The target is virulence associated protein C (VapC-2) from Archaeoglobi: MILDTSVIIRIFRDRNFFEVLKERIDDDVKITSVTAYELQRGAVYIMLKHGRDYEFKLIRDFLEEVEILSFTPKDSEISAMIWAKLREKGYELNDADIMISAVSIRENEKLVTLDRDFEYISRVSELDVDILEEEL

The starting binder is a nanobody of 118 residues: QVQLQESGGGLVQPGGSLRLSCAASGFTFSNYAVSWVRQAPGEGREWVSSIIWIGDYTYYADSVKGRFTIARDNVKNTLYLLMDSLKSDDTAVYYCARLTDFGEYDSWGQGTQVTVSS

Predicted structure:
């Protein structure tokens, strides 16, 4: 299964969430390279803004241990289709969410997220998504 | 309501030691990353140290590494900063702060003054 950026951020902040999540997910956890970018972008921003680099070090160590699925040209094609269908319905969603969804579809992996925006993506695509409640 | 209250500041000579405490209430203390942040007169706030829930890993700014030790007591809901080998550049108000999901500070204490002078 694939965890999106929202789940990873919540794990790093919240022990109770992590302990409950472990009972709900299997051991075969992956992320996308899009999530890797979002995590690194956030850590670099904090480092520049606050002079605090522990998030950068923590994210770096995490990325060395987790399986990371690449965003490919096929995923770009899937992303473009999802984007166009969403726009036709009047939705404007984060490009990162669409790209993460495309990787999940290509890999035939369930996506686990806290972000309800993936519900709209699942309505126009083959995305298999589990949207977790904020309070477990 | 989240509350953070620092104590243990004071006047100390260069090379001396001081122990700061931060009493926490209104949240599950052990589940959050918490930090020490300092502000010298006329300067912006400077991050000093953090401790996170994962393995109680500790992190330090380069300016204090090897001299300061962050710790916490999850039974007493108290954050500590042990400061050794103090320098005049360490003179500041020291704040205890809680971090949010996105690494921003969302709750602050009132601060405790540390003055290092001969």
């Amino acid at each position: 299964m694939i965890l999106d950026t929202s789940v990873i951020i919540r794990i790093f902040r919240d022990r109770n969430f992590f302990e409950v999540l472990k009972e709900r997910i299997d051991d075969d956890v992956k992320i996308t390279s899009v999530t890797a970018y979002e995590l690194q972008r956030g850590a670099v921003y904090i480092m520049l803004k606050h002079g605090r680099d522990y998030e950068f070090k923590l994210i770096r160590d995490f990325l060395e241990e987790v399986e990371i699925l690449s965003f490919t040209p096929k995923d770009s094609e899937i992303s473009a289709m999802i984007w166009a269908k969403l726009r036709e319905k009047g939705y404007e969603l984060n490009d990162a969410d669409i790209m993460i969804s495309a990787v999940s579809i290509r890999e035939n992996e369930k996506l686990v997220t806290l972000d309800r925006d993936f519900e709209y993506i699942s309505r126009v695509s083959e995305l298999d998504v589990d949207i977790l409640e904020e309070e477990l | 309501q989240v509350q953070l209250q620092e104590s243990g500041g004071g006047l100390v000579q260069p090379g001396g030691s001081l122990r700061l405490s931060c009493a926490a209430s209104g949240f599950t203390f052990s589940n959050y990353a918490v930090s020490w942040v300092r502000q010298a007169p006329g300067e912006g706030r400077e991050w000093v140290s953090s401790i996170i829930w994962i393995g109680d890993y500790t992190y330090y700014a380069d300016s204090v590494k090897g001299r300061f030790t962050i710790a916490r007591d999850n039974v007493k809901n108290t954050l500590y900063l042990l400061m050794d080998s103090l320098k005049s550049d360490d003179t500041a108000v020291y704040y205890c702060a809680r971090l949010t999901d996105f690494g921003e500070y969302d709750s602050w204490g009132q601060g405790t003054q540390v003055t290092v002078s001969s």

The site is largely helical and centers on two stretches of the target, I9 to F18 and the region around H50, R52 and Y54. Both mix hydrophobic and charged side chains, and the nanobody meets them mainly with its CDR2 and CDR3 loops. Numbering is sequential along each chain and follows no antibody scheme. Every structure and binding outcome here comes from computation rather than experiment.

## Y59R

The binder's Y59, in CDR2, rests against target Y54. Does the Y59R mutant hold the target more tightly than the starting design?

Seemingly not; its predicted grip loosens, and the start remains the incumbent, the best design so far. No reliable bound structure emerges, but a flexible, charged arginine may be a poor substitute for one aromatic ring lying against another.

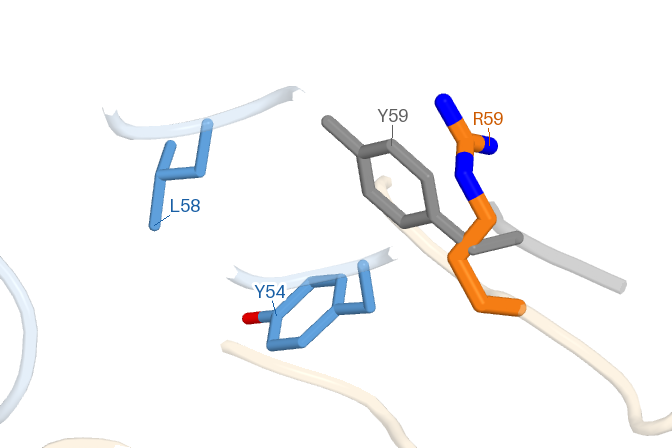
Y59R near target Y54 and L58, with the old side chain in gray, the new one in orange and target residues in blue. Only one of the repeated predictions is pictured each time, with dashes for its possible hydrogen bonds; the text counts only contacts that most of the models share.

## E104H

In CDR3, E104 forms a salt bridge with target K49 and a hydrogen bond with target H50. Where does E104H land relative to the incumbent?

Below it, in the prediction. The mutant cannot be placed on the target with confidence. Histidine lacks the negative charge that the salt bridge needs, which could account for the drop.

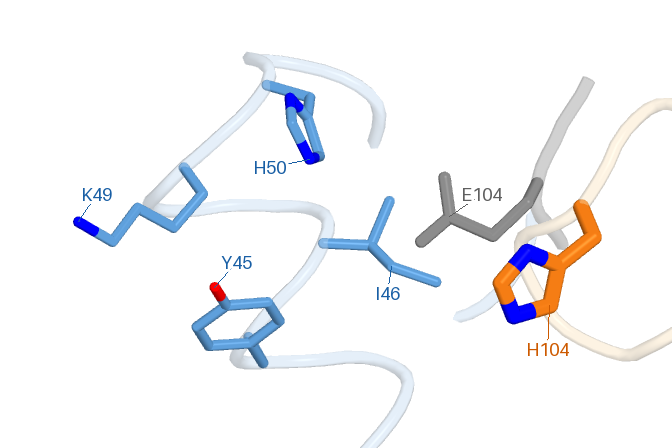
E104H beside target Y45, I46, K49 and H50.

## T100V

T100, also in CDR3, only grazes target R13. Is binding increased, decreased or unchanged by T100V?

Decreased, as computed, and the bound arrangement is uncertain. Valine keeps threonine's branched shape but replaces its hydroxyl with a methyl. So faint a contact does not explain the loss, though the loop's conformation may be involved.

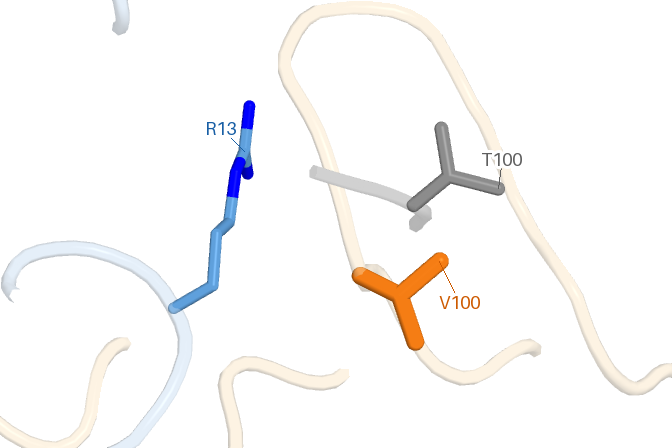
T100V next to target R13.

## Y105R

The binder's Y105 lies against target H50 and hydrogen bonds to target R52. Is Y105R a stronger binder than the incumbent?

No, it is predicted to be weaker, and it yields no dependable model of the complex. The mutation removes a ring from CDR3 and probably brings a positive charge close to the target's own arginine.

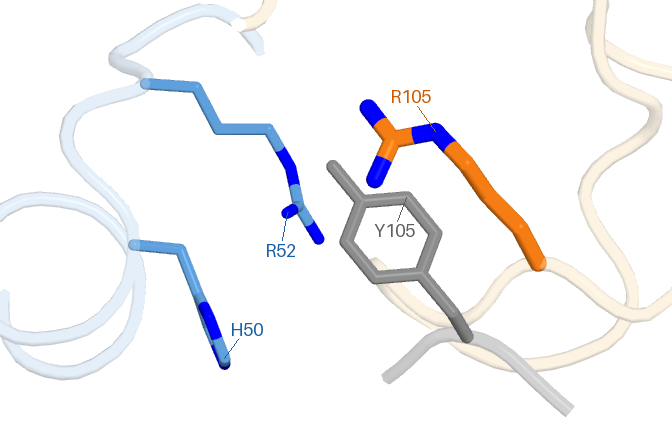
Y105R with target H50 and R52.

## E104R

E104R reverses the charge of the CDR3 glutamate that pairs with target K49 and H50. Does this mutant hold on more tightly?

Seemingly not; its modelled grip loosens, and how it would sit is unclear. Histidine and arginine both fare worse than glutamate, suggesting that this position benefits from an acid facing the target's basic side chains.

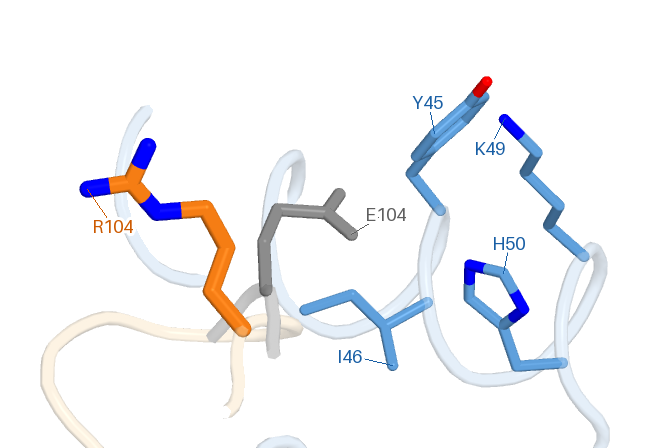
E104R beside target Y45, I46, K49 and H50.

## T100E

T100E puts an acid where the binder's threonine brushes target R13. Where does it land against the incumbent?

On par in predicted binding, so threonine stays. The glutamate also scarcely reaches R13 and forms no salt bridge, which may be why its charge adds nothing. Elsewhere, binder Y59 gains contact with target K57, while binder W53 loses contact with target D14.

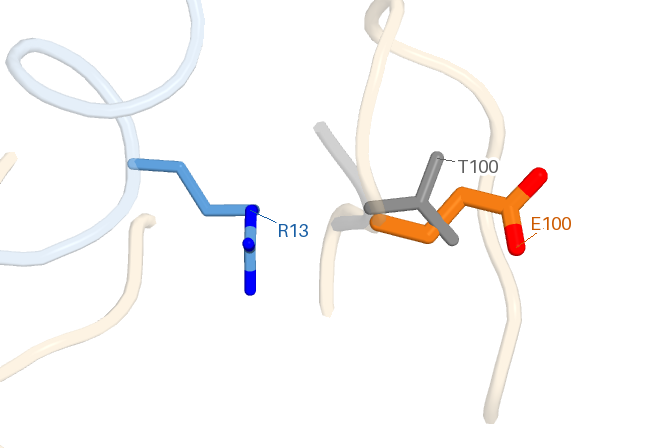
T100E next to target R13.

## I52Y

The binder's I52, in CDR2, sits against target Y54. Does I52Y increase binding, decrease it or leave it unchanged?

Predicted binding decreases. There is no trustworthy structure to inspect, but tyrosine may be too bulky for a spot where binder S50 and Y59 also press on the same target ring.

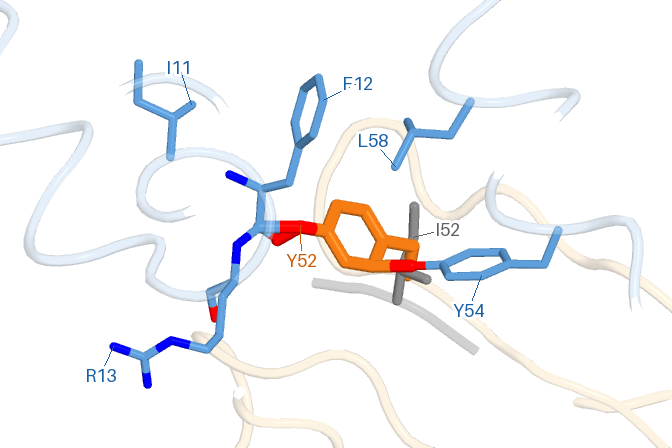
I52Y among target I11, F12, R13, Y54 and L58.

## L99D

L99, in CDR3, lays its hydrophobic side chain against target R52 and Y54. Is L99D a stronger binder than the incumbent?

Yes, it is predicted to be stronger, and it becomes the incumbent. D99 forms a salt bridge with R52 and a hydrogen bond with Y54, engaging polar groups that leucine cannot satisfy. These bonds plausibly outweigh the like charge of nearby target E55.

Around it, binder Y59 meets target K57 and binder F102 meets target E55. Binder D101 stops packing against target R13, and hydrogen bonds disappear between the binder's G103 backbone and target R52, and between binder E104 and target H50.

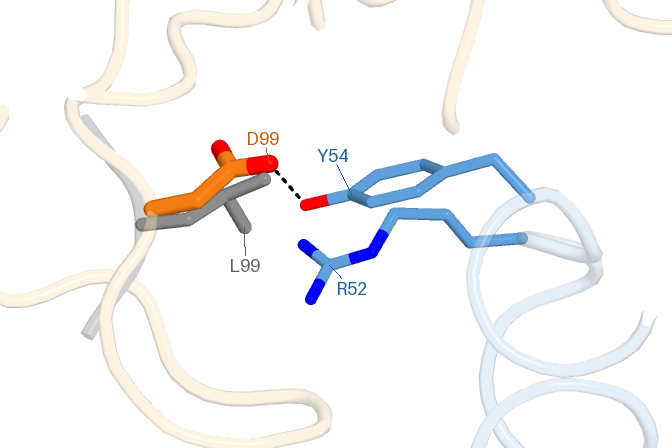
L99D with target R52 and Y54.

## I54V

In the incumbent, CDR2 residue I54 nestles against target F12 and L58. Does adding I54V tighten the hold?

Seemingly not; the computed grip loosens, and no convincing complex results. Valine is just one carbon smaller, so this hydrophobic patch may need isoleucine's full reach.

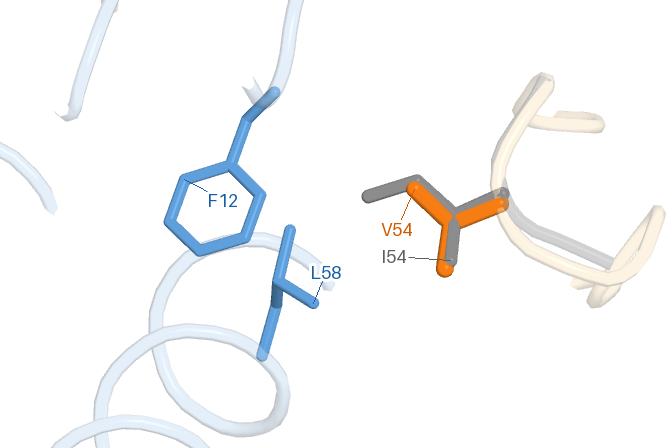
I54V beside target F12 and L58.

## T100L

With D99 beside it, the binder's T100 still makes only glancing contact with target R13. Where does T100L land relative to the incumbent?

Far above it in the prediction, making L99D/T100L the incumbent. The L100 backbone hydrogen bonds to target R52. Binder D101 exchanges its salt bridge with target R13 for a backbone hydrogen bond, and gains packing and a hydrogen bond with target Y54. Binder F102 loses contact with target L39.

Leucine may therefore help by reshaping CDR3. Neither valine nor glutamate helps here, suggesting that length and nonpolar character both matter, although those mutants lack D99.

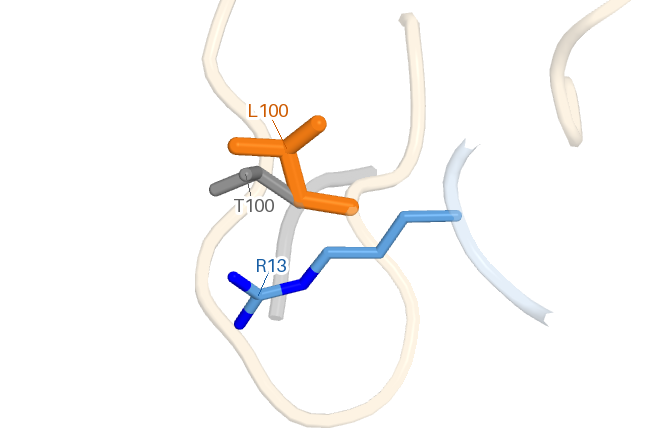
T100L next to target R13.

## N31L

N31, in CDR1, now leans on target R15. Is binding increased, decreased or unchanged with N31L?

Sharply decreased, by prediction. Leucine touches target R15 and N16. Binder W53 gains packing against target F12 but loses both its packing with target I11 and its hydrogen bond to that residue's backbone. A greasy side chain on this polar edge may unsettle the nearby tryptophan.

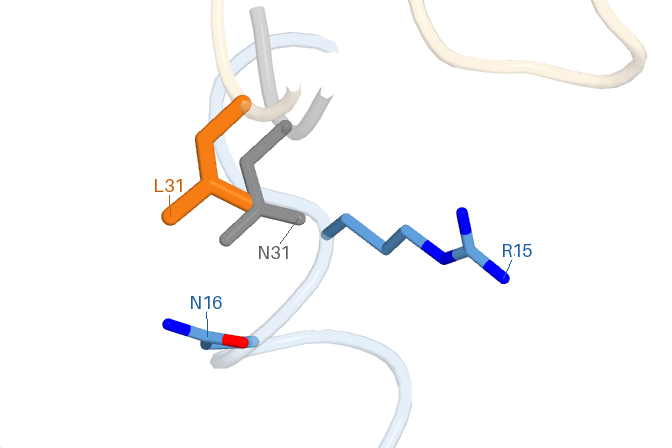
N31L with target R15 and N16.

## N31W/Y59E

Binder N31 contacts target R15, while binder Y59 spans target Y54 and K57. Is N31W/Y59E a stronger binder than the incumbent?

No, it is predicted to be far weaker, with no credible placement on the target. Tryptophan may crowd the CDR1 edge, and glutamate gives up an aromatic contact even if its charge could suit K57. The two effects cannot be separated, though other single mutations at each position also lose ground.

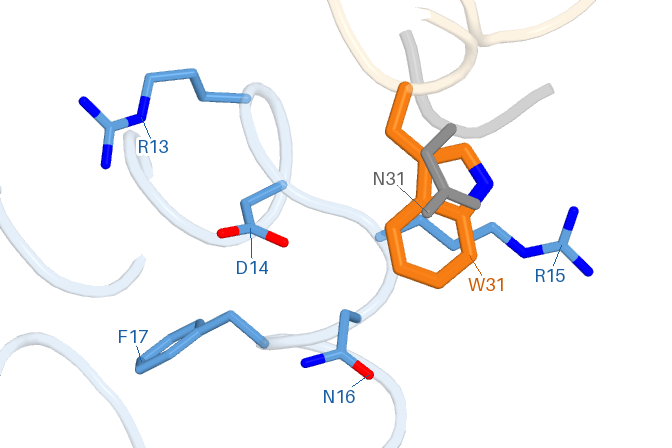
N31W near target R13, D14, R15, N16 and F17.

## S30V/N31D

In CDR1, S30 skims target R15 and N31 rests against it. Does S30V/N31D hold the target more tightly?

Seemingly not; its predicted grip loosens greatly. V30 still hardly meets R15, while D31 keeps the packing and adds a hydrogen bond between its backbone and that of R15. These contacts do not explain the fall, and neither mutation can be blamed alone.

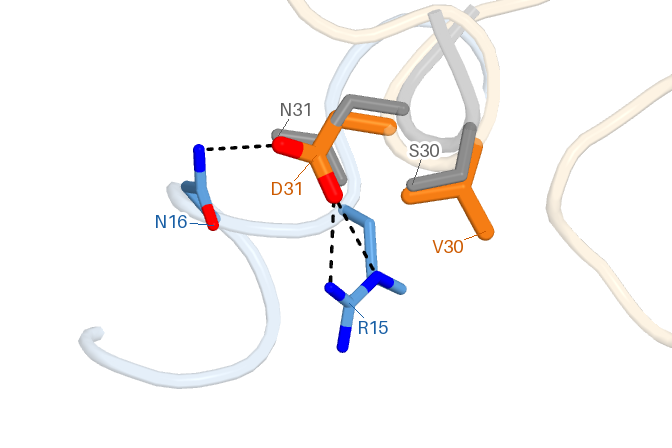
S30V/N31D beside target R15 and N16.

## D99E

Binder D99 forms a salt bridge with target R52 and both touches and hydrogen bonds to target Y54, close to target E55. Where does D99E land against the incumbent?

Far below it, as modelled. Glutamate keeps those contacts, but its neighbors lose hydrogen bonds: the L100 backbone to target R52, the D101 backbone to target R13, and D101 to target Y54. The extra methylene probably displaces the loop in order to keep the charges paired.

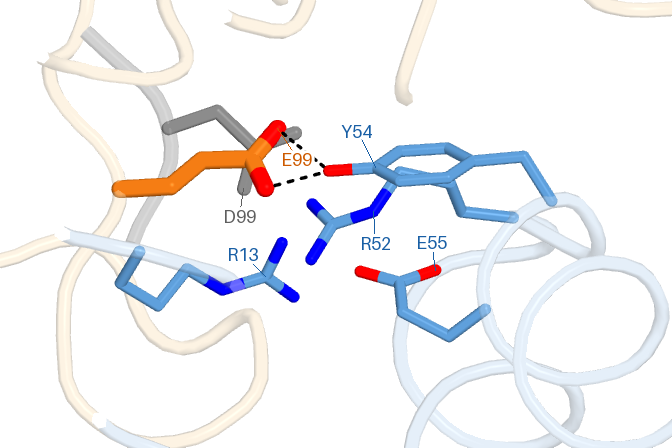
D99E among target R13, R52, Y54 and E55.

## W53K/D101W

Binder W53 hydrogen bonds to the backbone of target I11 and F12 and lies against I11, R15 and F18. Binder D101 touches target F12 and Y54, bonds to R13 and Y54, and sits near E55. Does W53K/D101W increase binding, decrease it or leave it unchanged?

Computed binding decreases steeply. K53 retains only the contact with target R15, while W101 settles against target F12, Y54, E55 and L58. Binder L100 and E104 gain bonds to target R13, but binder I54, Y59 and D99 each lose packing. Removing the tryptophan that anchors CDR2 is a plausible cause, though neither mutation is tested alone.

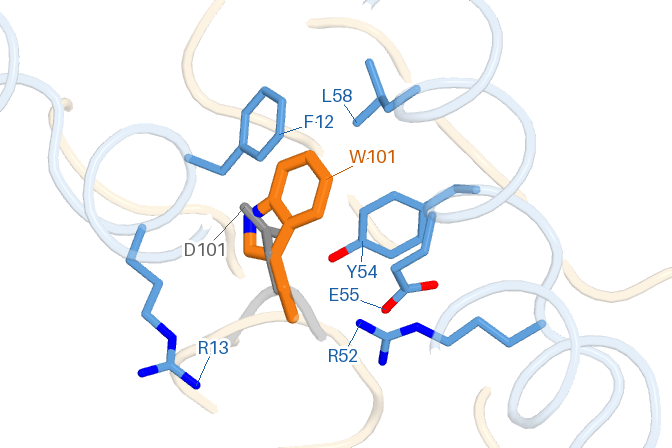
D101W among target F12, R13, R52, Y54, E55 and L58.

## D101G/G103D

Binder D101 engages target F12, R13 and Y54 with its charge close to target E55, and the backbone of binder G103 hydrogen bonds to target R52. Is D101G/G103D a stronger binder than the incumbent?

Yes, it is predicted to be stronger, and both mutations carry forward. G101 only brushes target R52, Y54 and E55, while D103 fits against target I46 and H50 and hydrogen bonds to H50. Binder Y32 and W53 gain contact with target D14, and binder I54 with target L58. In exchange, binder L100 loses its backbone bond to target R52, F102 its contact with target F12, and E104 its salt bridge with target K49.

Moving the acid along CDR3 may ease repulsion from E55 while supplying a new polar partner. The credit belongs to the pair.

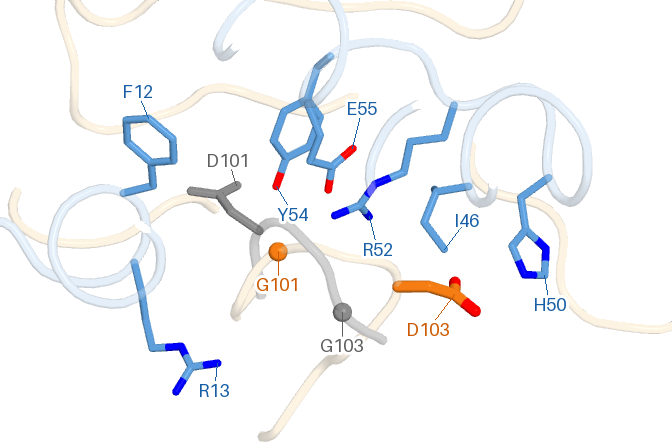
D101G/G103D with target F12, R13, I46, H50, R52, Y54 and E55.

## I52L

Binder I52 now presses against target Y54 and L58. Does I52L hold on more tightly?

Seemingly not; its predicted grip loosens, and isoleucine stays. Leucine reaches the same residues, but binder I54 loses contact with target L58. Together with the tyrosine result, this suggests that isoleucine's particular shape helps CDR2 fit.

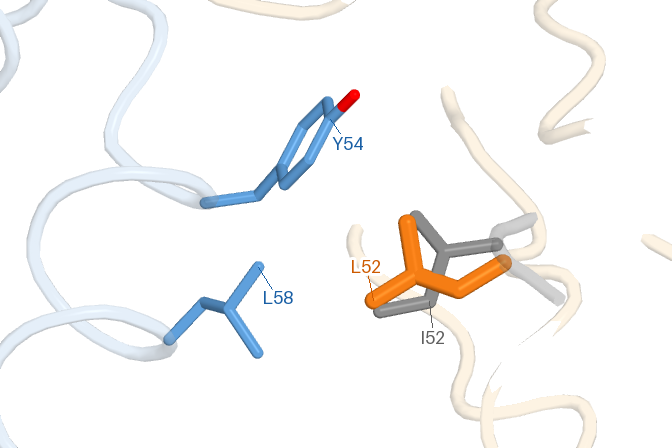
I52L beside target Y54 and L58.

## What does this target want from a binder?

The best design overall is L99D/T100L/D101G/G103D, predicted to bind far better than the start: QVQLQESGGGLVQPGGSLRLSCAASGFTFSNYAVSWVRQAPGEGREWVSSIIWIGDYTYYADSVKGRFTIARDNVKNTLYLLMDSLKSDDTAVYYCARDLGFDEYDSWGQGTQVTVSS

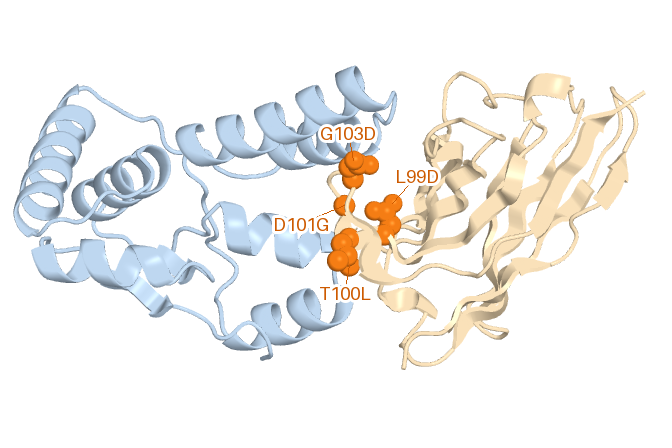
The whole final complex, with the target in pale blue, the binder in pale orange and the side chains that differ from the start as orange spheres.

The predictions favor a closely fitted hydrophobic and aromatic CDR2. Binder W53 bonds to the backbone of target I11 and F12, while binder I52, I54 and Y59 together cover target F12, Y54, K57 and L58. In CDR1, they favor keeping N31, since every mutant that replaces it fares far worse.

In CDR3, they favor a short acid at 99 for target R52 and Y54, leucine at 100 against target R13, and G101 together with D103, which reaches target H50. Binder E104, paired with target R13 in the final model, is best left acidic, and Y105 keeps its hydrogen bond to target R52. Binder F102 lies among target I9, G42, A43, E55 and I59, although no mutant tests it.

The predictions argue against arginine at binder positions 59, 104 and 105, a longer acid at 99, valine at 100, and even small changes in shape at 52 and 54.